# A nanobody against a Nonlabens HPt domain-containing protein

The starting design was a nanobody that lay across a mostly helical face of the HPt domain-containing protein from Nonlabens. All structures and binding effects here are computed and would need confirming by experiment.

Target sequence: MSKNDILELEQLRESFGDDPETFVAVLEMFMQEVPMDYDDLISKMGQEDYYASGLLAHKVKSSYRMLGMEKETLLLQEIEDRAKRKENTHEIPVLFKQFQDGYEEGLKLIMRTIKHLKKKI

Starting nanobody: QVQLVESGGGLVRTGGSLRLSCAASGSISSRYILKWYRQAPGLQREWIATITSTGLPDYASSVEGRFTGSRENEETVYLYLNNLEPEDTAVYYCEVIDLDSSRRYWGQGTQVTVSS

Structure prediction before any mutation:
Amino acid sequence: MSKNDILELEQLRESFGDDPETFVAVLEMFMQEVPMDYDDLISKMGQEDYYASGLLAHKVKSSYRMLGMEKETLLLQEIEDRAKRKENTHEIPVLFKQFQDGYEEGLKLIMRTIKHLKKKI
Amino acid sequence: QVQLVESGGGLVRTGGSLRLSCAASGSISSRYILKWYRQAPGLQREWIATITSTGLPDYASSVEGRFTGSRENEETVYLYLNNLEPEDTAVYYCEVIDLDSSRRYWGQGTQVTVSS
Repeated sequence: MSKNDILELEQLRESFGDDPETFVAVLEMFMQEVPMDYDDLISKMGQEDYYASGLLAHKVKSSYRMLGMEKETLLLQEIEDRAKRKENTHEIPVLFKQFQDGYEEGLKLIMRTIKHLKKKI
Repeated sequence: QVQLVESGGGLVRTGGSLRLSCAASGSISSRYILKWYRQAPGLQREWIATITSTGLPDYASSVEGRFTGSRENEETVYLYLNNLEPEDTAVYYCEVIDLDSSRRYWGQGTQVTVSS
């Protein structure tokens, strides 16, 4: 995957129509809110508080789903499910590591997409 | 149902200022985007500003530096129009997009007229 790619906009178009100003607003809200929730999630994972981690995973998942970021959405869903059911909880740190491995590149992708869209407004 | 009411339009001289408001009533999610548009006679509708539910503003280049959007509260967003020029004469509309439902709502508009 090229580091110069922008986000696929199909989910945003499906939800809101071809509306670049709205896409920018949604992406900027993501950048304002999700890094704070991510820091909270790191803290709860470090405390091995998988119940709280599951609640935070649910919240962060909804933000990634809105952007159509399927890989991140599925990883967070897997974390939430195990936390909620108290099943296979030893897998939660492994799933979180996989999410963390892509997190910074995901933010860079979103920031490039904002810049690209603002040039077209 | 959500209803939007714009207000604050009027007649001003070149260089004057106005404050527009967009007030929403009814059931709207806490997560929404508010956009300002304007439409001059015979022209296409032009996006001019976006203010998110968290208060983040963006502006079209045609108005940046002169117009300022701000959130007053959960139901009301202002657009401050400064250094108005005759070219700013238009009907100004607000649009709200509910991010949870993807529904869009429009106001009926408020007229801004800038005389030379």

Residues are numbered sequentially along each chain, not by an antibody scheme.

The binder's Ile33, Thr52, Ile97 and Leu99 covered a largely nonpolar patch formed by target Phe16, Thr22, Ala25, Val26 and Met29. On one side, binder Lys35 and Arg104 paired with acidic target residues, and Ser102 bonded to the backbone of target Ser15. On the other, CDR2 met target Glu28, Gln32 and Lys118. Framework Trp47 rested against target Glu21 and Ile121.

Each candidate was made by swapping binder residues in the running best and was then compared with it.

## The CDR1 and CDR2 face

The first candidate combined Ile33→Asn in CDR1 with Thr52→Ile and Thr54→Ile in CDR2. Predicted binding was greatly reduced, and no reliable pose emerged. Asparagine put a polar group where Ile33 had packed against target Thr22 and Ala25, while isoleucine at 54 could not supply the hydrogen bond to target Gln32. Either might be costly, but the swaps could not be judged separately.

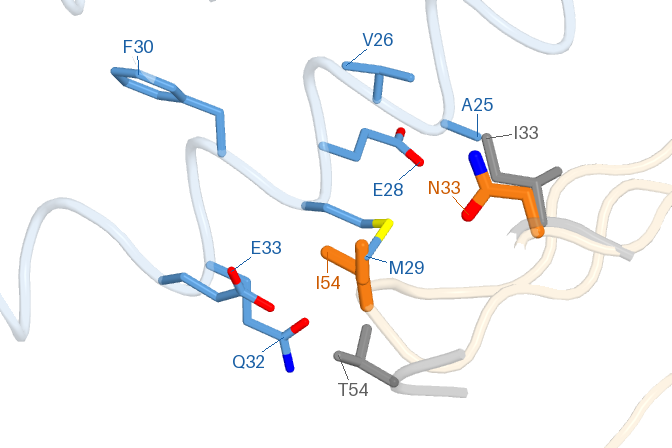
Thr54→Ile and Ile33→Asn laid onto the earlier pose near target Ala25, Met29 and Gln32, with old side chains gray, new ones orange and target residues blue. These views use one predicted model apiece and draw its polar contacts as dashes; the text follows the consensus of the predictions, so the two can differ.

Lys35→Arg in CDR1, with Ser53→Met and Leu56→Arg in CDR2, sharply reduced predicted binding. Lys35 had formed salt bridges with target Asp19 and Glu21 and a hydrogen bond with Thr22. Arginine keeps the charge but has a broader tip that may not fit there. With the pose uncertain and both CDR2 positions also enlarged, the cause stayed open.

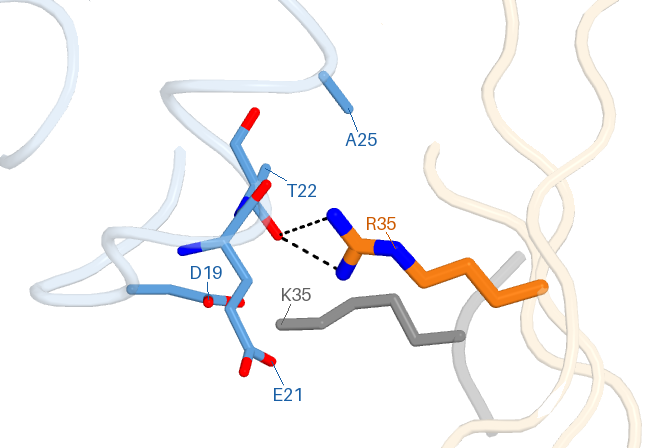
Lys35→Arg beside target Asp19, Glu21 and Thr22.

## CDR3 and the neighbouring loops

The next candidate carried Ser53→Asp in CDR2 and Leu99→Ile and Ser102→Lys in CDR3. Its predicted binding was much reduced, with no dependable placement on the target. Leu99 had lain against target Phe16, Val26 and Met29, and isoleucine branches closer to the backbone. Aspartate also brought negative charge toward an acidic face. Neither possibility was tested on its own.

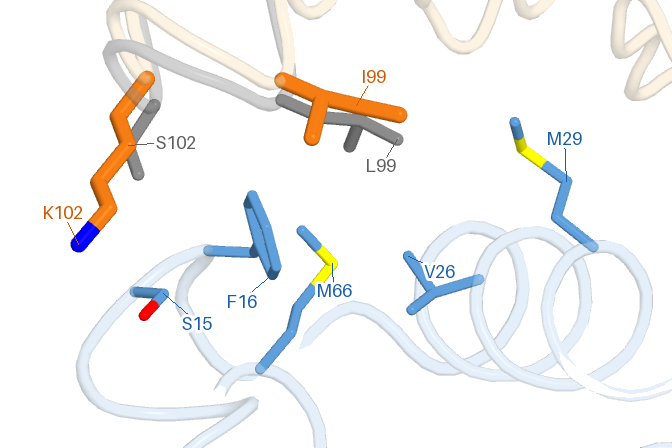
Leu99→Ile and Ser102→Lys laid onto the earlier pose, with target Ser15, Phe16, Val26 and Met29.

Thr50→Met and Leu56→Trp in CDR2 were tried together with Leu99→Phe. Predicted binding was heavily reduced, and the complex could not be modelled with confidence. Thr50 had only grazed target Glu21 and Ala25, whereas both leucines were already packed against the target. All the replacements were larger, so crowding is a plausible explanation.

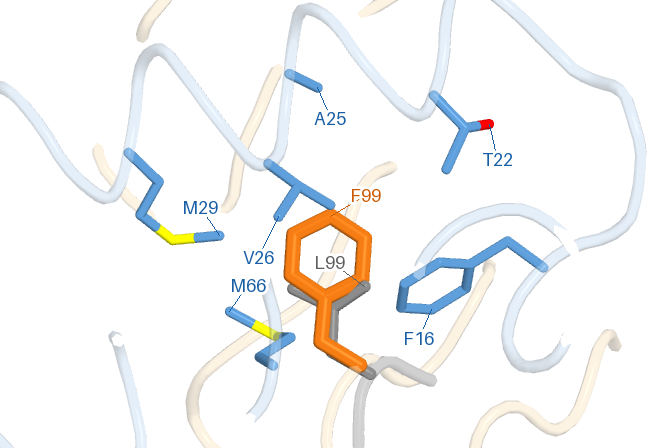
Leu99→Phe among target Phe16, Val26, Met29 and Met66.

The CDR3 swap Asp100→Glu improved predicted binding and became part of the running best. Neither side chain made a lasting contact with the target, so the contacts do not explain the gain. An indirect effect on the shape of the loop is possible.

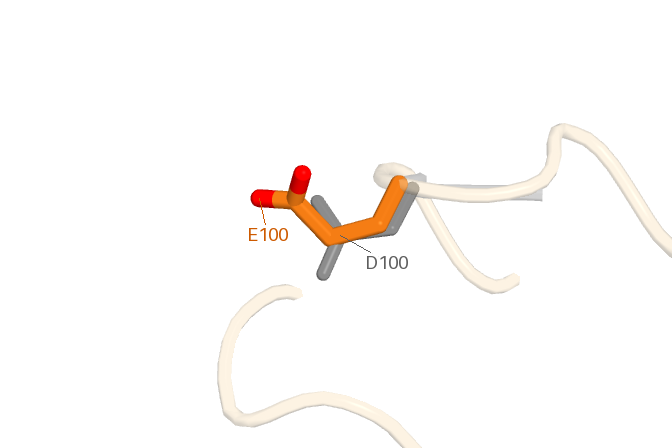
Asp100→Glu, with no target residue close enough to be drawn.

With Arg104→Trp, also in CDR3, predicted binding was strongly reduced and no trustworthy pose remained. Arg104 had formed a salt bridge with target Asp19 and a hydrogen bond to the backbone of Phe16. Tryptophan is uncharged and far less flexible, so this lone swap suggests that the site needs a long, positive hydrogen-bond donor.

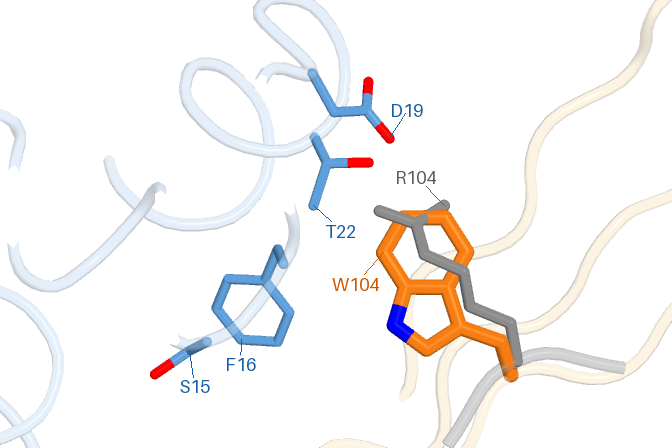
Arg104→Trp laid onto the earlier pose near target Phe16 and Asp19.

One candidate changed all three loops, with Ile33→Val, Leu56→Ile and Ser102→Arg. Predicted binding was improved, and all three swaps were carried forward. Val33 kept the packing on target Ala25, and Ile56 kept that on target Glu28 and Gln32. Ser102 had only brushed target Ser15 and Phe16 in the preceding design, whereas Arg102 packed against both and hydrogen-bonded to Ser15. That was the clearest change, although this candidate alone could not assign the credit.

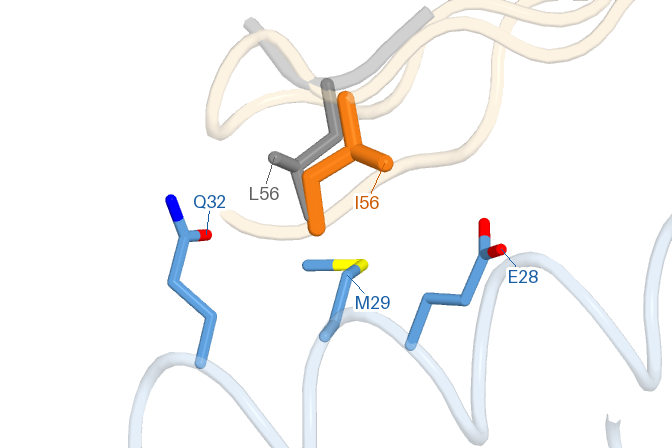
Leu56→Ile next to target Glu28, Met29 and Gln32.

## The nonpolar patch and its rim

Ile97→Met in CDR3 reduced predicted binding by a wide margin. Ile97 had packed on target Phe16 and Thr22, but the binder now took a different pose, with the methionine against target Met29. Both residues are hydrophobic, so the compact, branched shape of isoleucine probably helped to seat the loop.

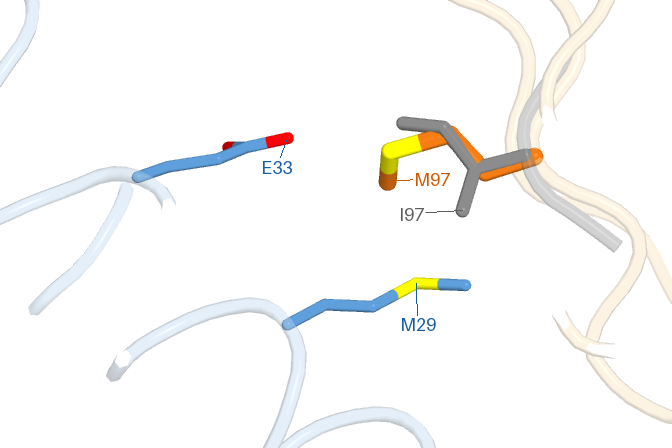
Ile97→Met near target Met29 and Glu33, with the old binder laid onto the new pose.

After Thr52→Val in CDR2, predicted binding was greatly reduced. Valine still packed on target Ala25 and Met29, but contacts shifted elsewhere. Binder Thr54 moved its hydrogen bond from target Gln32 to Glu33, Ile56 left target Glu28, and Lys35 lost its salt bridge to target Glu21. Valine is nearly the same shape as threonine, so the missing hydroxyl may have helped hold CDR2 in position.

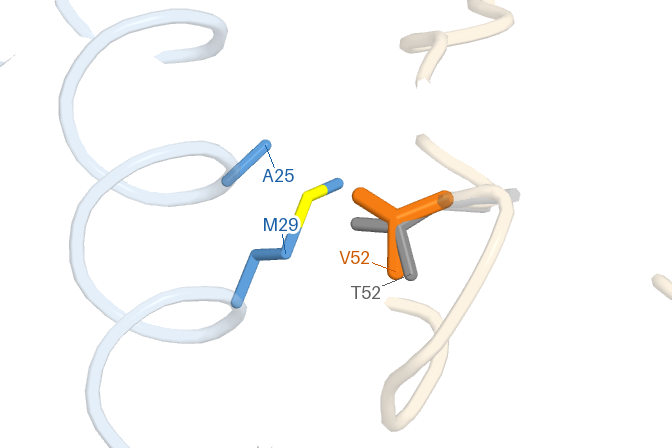
Thr52→Val against target Ala25 and Met29.

Leu99→Asn left predicted binding severely reduced, without a credible pose. Asparagine is close to leucine in size, but it offers a polar amide to target Phe16, Val26 and Met29. Those side chains are poor hydrogen-bond partners, so burying the amide among them would probably be costly.

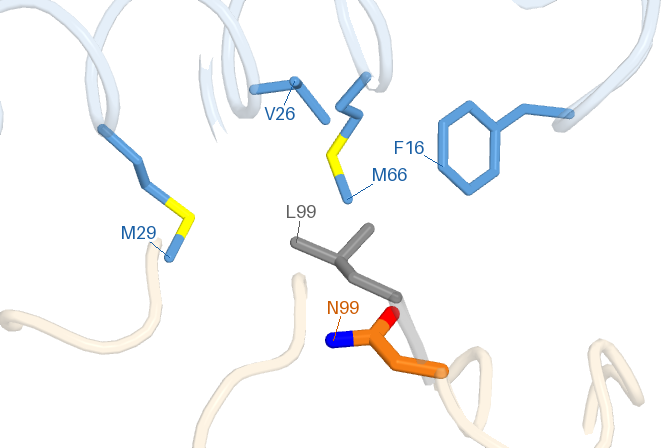
Leu99→Asn laid onto the earlier pose among target Phe16, Val26 and Met29.

The reversal Arg102→Ser reduced predicted binding. Serine bonded to the backbone of target Ser15 and touched Phe16, but no longer packed on Ser15, and binder Ile97 lost contact with target Thr22. This swap isolated position 102 and showed that arginine contributed to the running best, perhaps because its long side chain covers more of the rim.

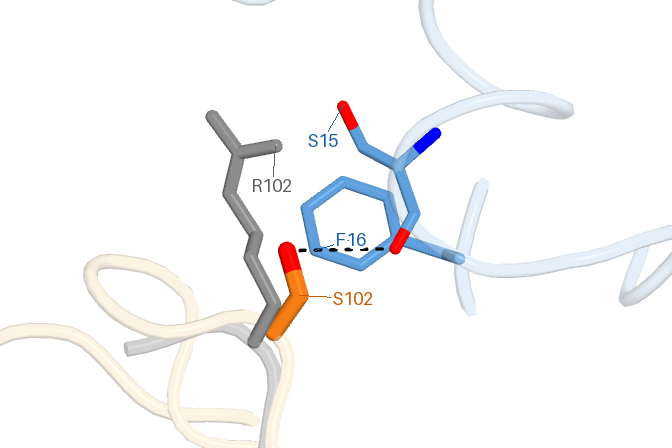
Arg102→Ser beside target Ser15 and Phe16.

For Leu99→Ser, predicted binding was drastically reduced and the pose was again unreliable. A small polar side chain would leave much of the surface of target Phe16, Val26 and Met29 uncovered. Together with the asparagine result, this points to a need for nonpolar packing. Isoleucine and phenylalanine had appeared only alongside other swaps, so the need for leucine in particular was less certain.

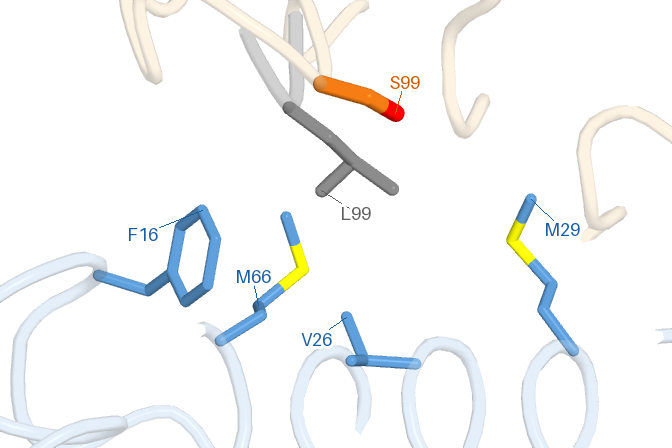
Leu99→Ser laid onto the earlier pose, facing target Phe16, Val26 and Met29.

Predicted binding with Arg31→Lys in CDR1 was essentially unchanged, and the running best kept its arginine. Both residues packed on target Met29 and formed a salt bridge with target Glu33, although binder Ile97 lost its contact with target Thr22. A long side chain with a positive tip appeared to be enough here.

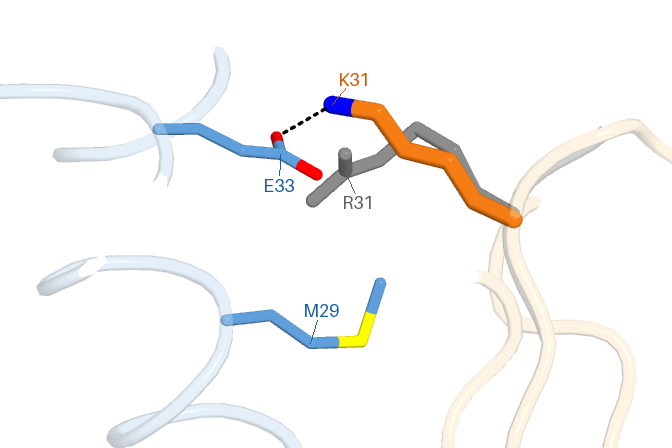
Arg31→Lys alongside target Met29 and Glu33.

## The CDR2 edge

Ser53→Trp greatly reduced predicted binding. Serine had scarcely reached target Met29, while tryptophan packed on Met29 and Glu33 and hydrogen-bonded to the latter. Meanwhile, the binder lost the links from Lys35 to target Glu21, Thr54 to target Gln32 and Ile56 to target Glu28, just as it had with Thr52→Val. The large ring seems to have gained local contact by pushing the binder out of register.

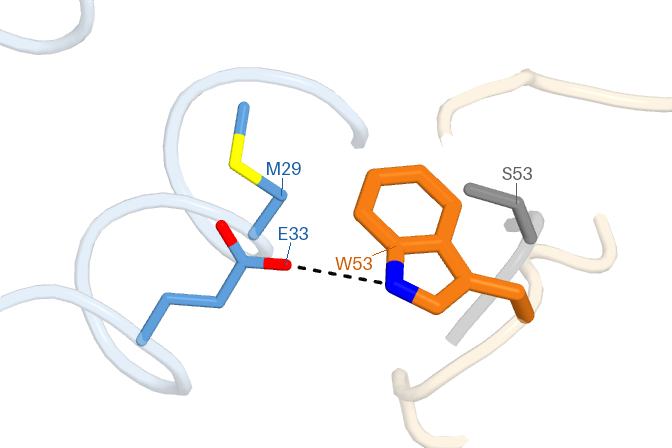
Ser53→Trp against target Met29 and Glu33.

Combining Arg31→Met, Ile56→Asn and Arg102→His led to much reduced predicted binding. Met31 kept the packing on target Met29 but had no charge to pair with target Glu33. Asn56 made only faint contact with target Glu28, and His102 packed on target Ser15 and Phe16 without the hydrogen bond. Binder Thr54 again switched from target Gln32 to Glu33, and Lys35 lost target Glu21. Each swap gave something up, so none could be singled out.

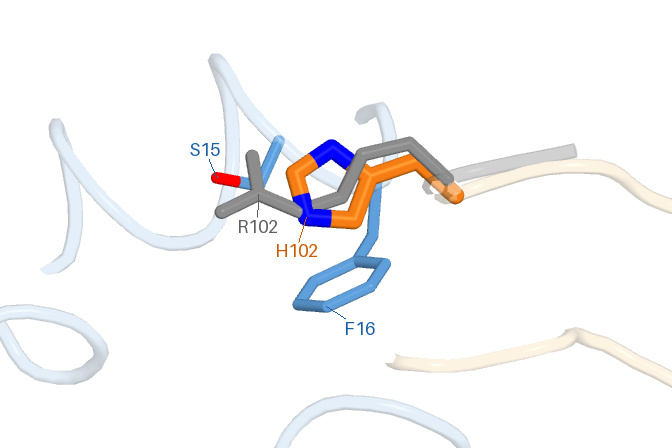
Arg102→His beside target Ser15 and Phe16.

A candidate with Ser53→Arg, Ile56→Leu and Arg102→Trp showed steeply reduced predicted binding. The binder moved to another face, with Leu56 on target Glu80 and Asp81, Trp102 on target Lys71 and Leu75, and Arg53 close to the like charge of target Arg82. Leucine at 56 had suited the original pose in earlier designs, which makes the two bulky newcomers the likelier causes.

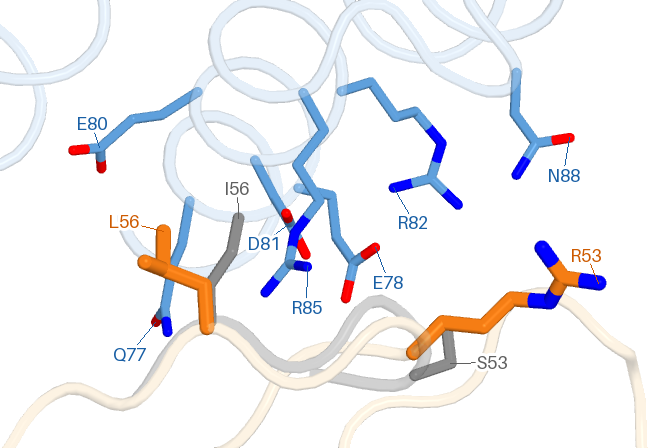
Ile56→Leu and Ser53→Arg near target Gln77, Glu78, Asp81 and Arg82, with the old binder laid onto the new pose.

Asp58→Asn in CDR2 improved predicted binding and was kept. Asp58 had formed a salt bridge with target Lys118 but sat close to the negative charge of target Glu28. Asparagine hydrogen-bonded to both, and binder Thr54 gained packing on target Glu33. An amide can both donate and accept hydrogen bonds, and relieving the repulsion apparently outweighed losing the salt bridge.

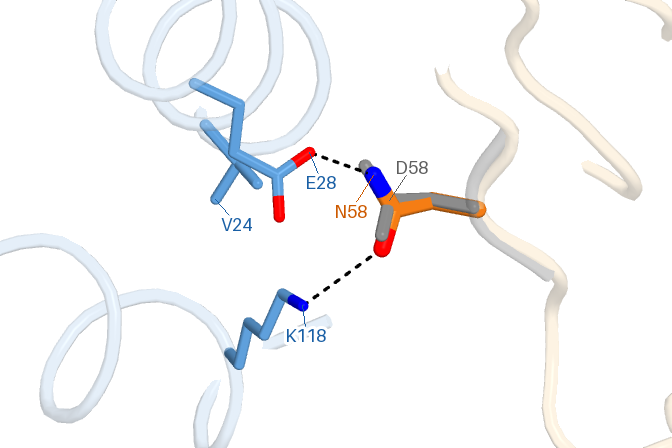
Asp58→Asn with target Val24, Glu28 and Lys118.

## The interface as a whole

The best design overall carried Ile33→Val, Leu56→Ile, Asp58→Asn, Asp100→Glu and Ser102→Arg. Its predicted binding was greatly improved over the start, and its interface was modelled with confidence.

Final nanobody: QVQLVESGGGLVRTGGSLRLSCAASGSISSRYVLKWYRQAPGLQREWIATITSTGIPNYASSVEGRFTGSRENEETVYLYLNNLEPEDTAVYYCEVIDLESRRRYWGQGTQVTVSS

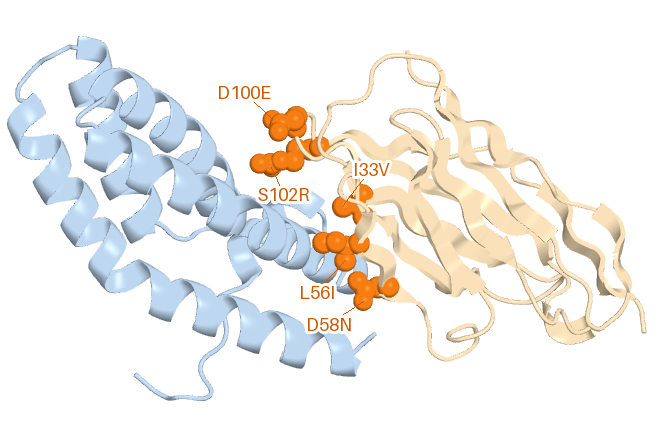
The final complex, with the target pale blue, the binder pale orange and the side chains that differ from the start as orange spheres.

The predictions favor a closely fitted nonpolar centre, with binder Ile97 and Leu99 over target Phe16, Thr22, Val26 and Met29, and a small hydrophobic residue at 33 against target Ala25. Around it they favor positive side chains: Lys35 and Arg104 for target Asp19 and Glu21, arginine or lysine at 31 for target Glu33, and Arg102 along target Ser15 and Phe16. Glutamate was preferred to aspartate at 100, for reasons the contacts did not reveal.

In CDR2, the modelled interface suited threonine at 52, a small residue at 53, Thr54 bonded to target Gln32, an aliphatic residue at 56, and a neutral amide at 58 between target Glu28 and Lys118. The support for positions 33, 35, 54 and 56 rests only on contacts and combined swaps.

The predictions argue against polar residues at 99, methionine at 97, bulk at 53, tryptophan in place of Arg104, and negative charge beside target Glu28. They also warn against swaps that add a local contact while breaking the links to target Glu21, Glu28 and Gln32.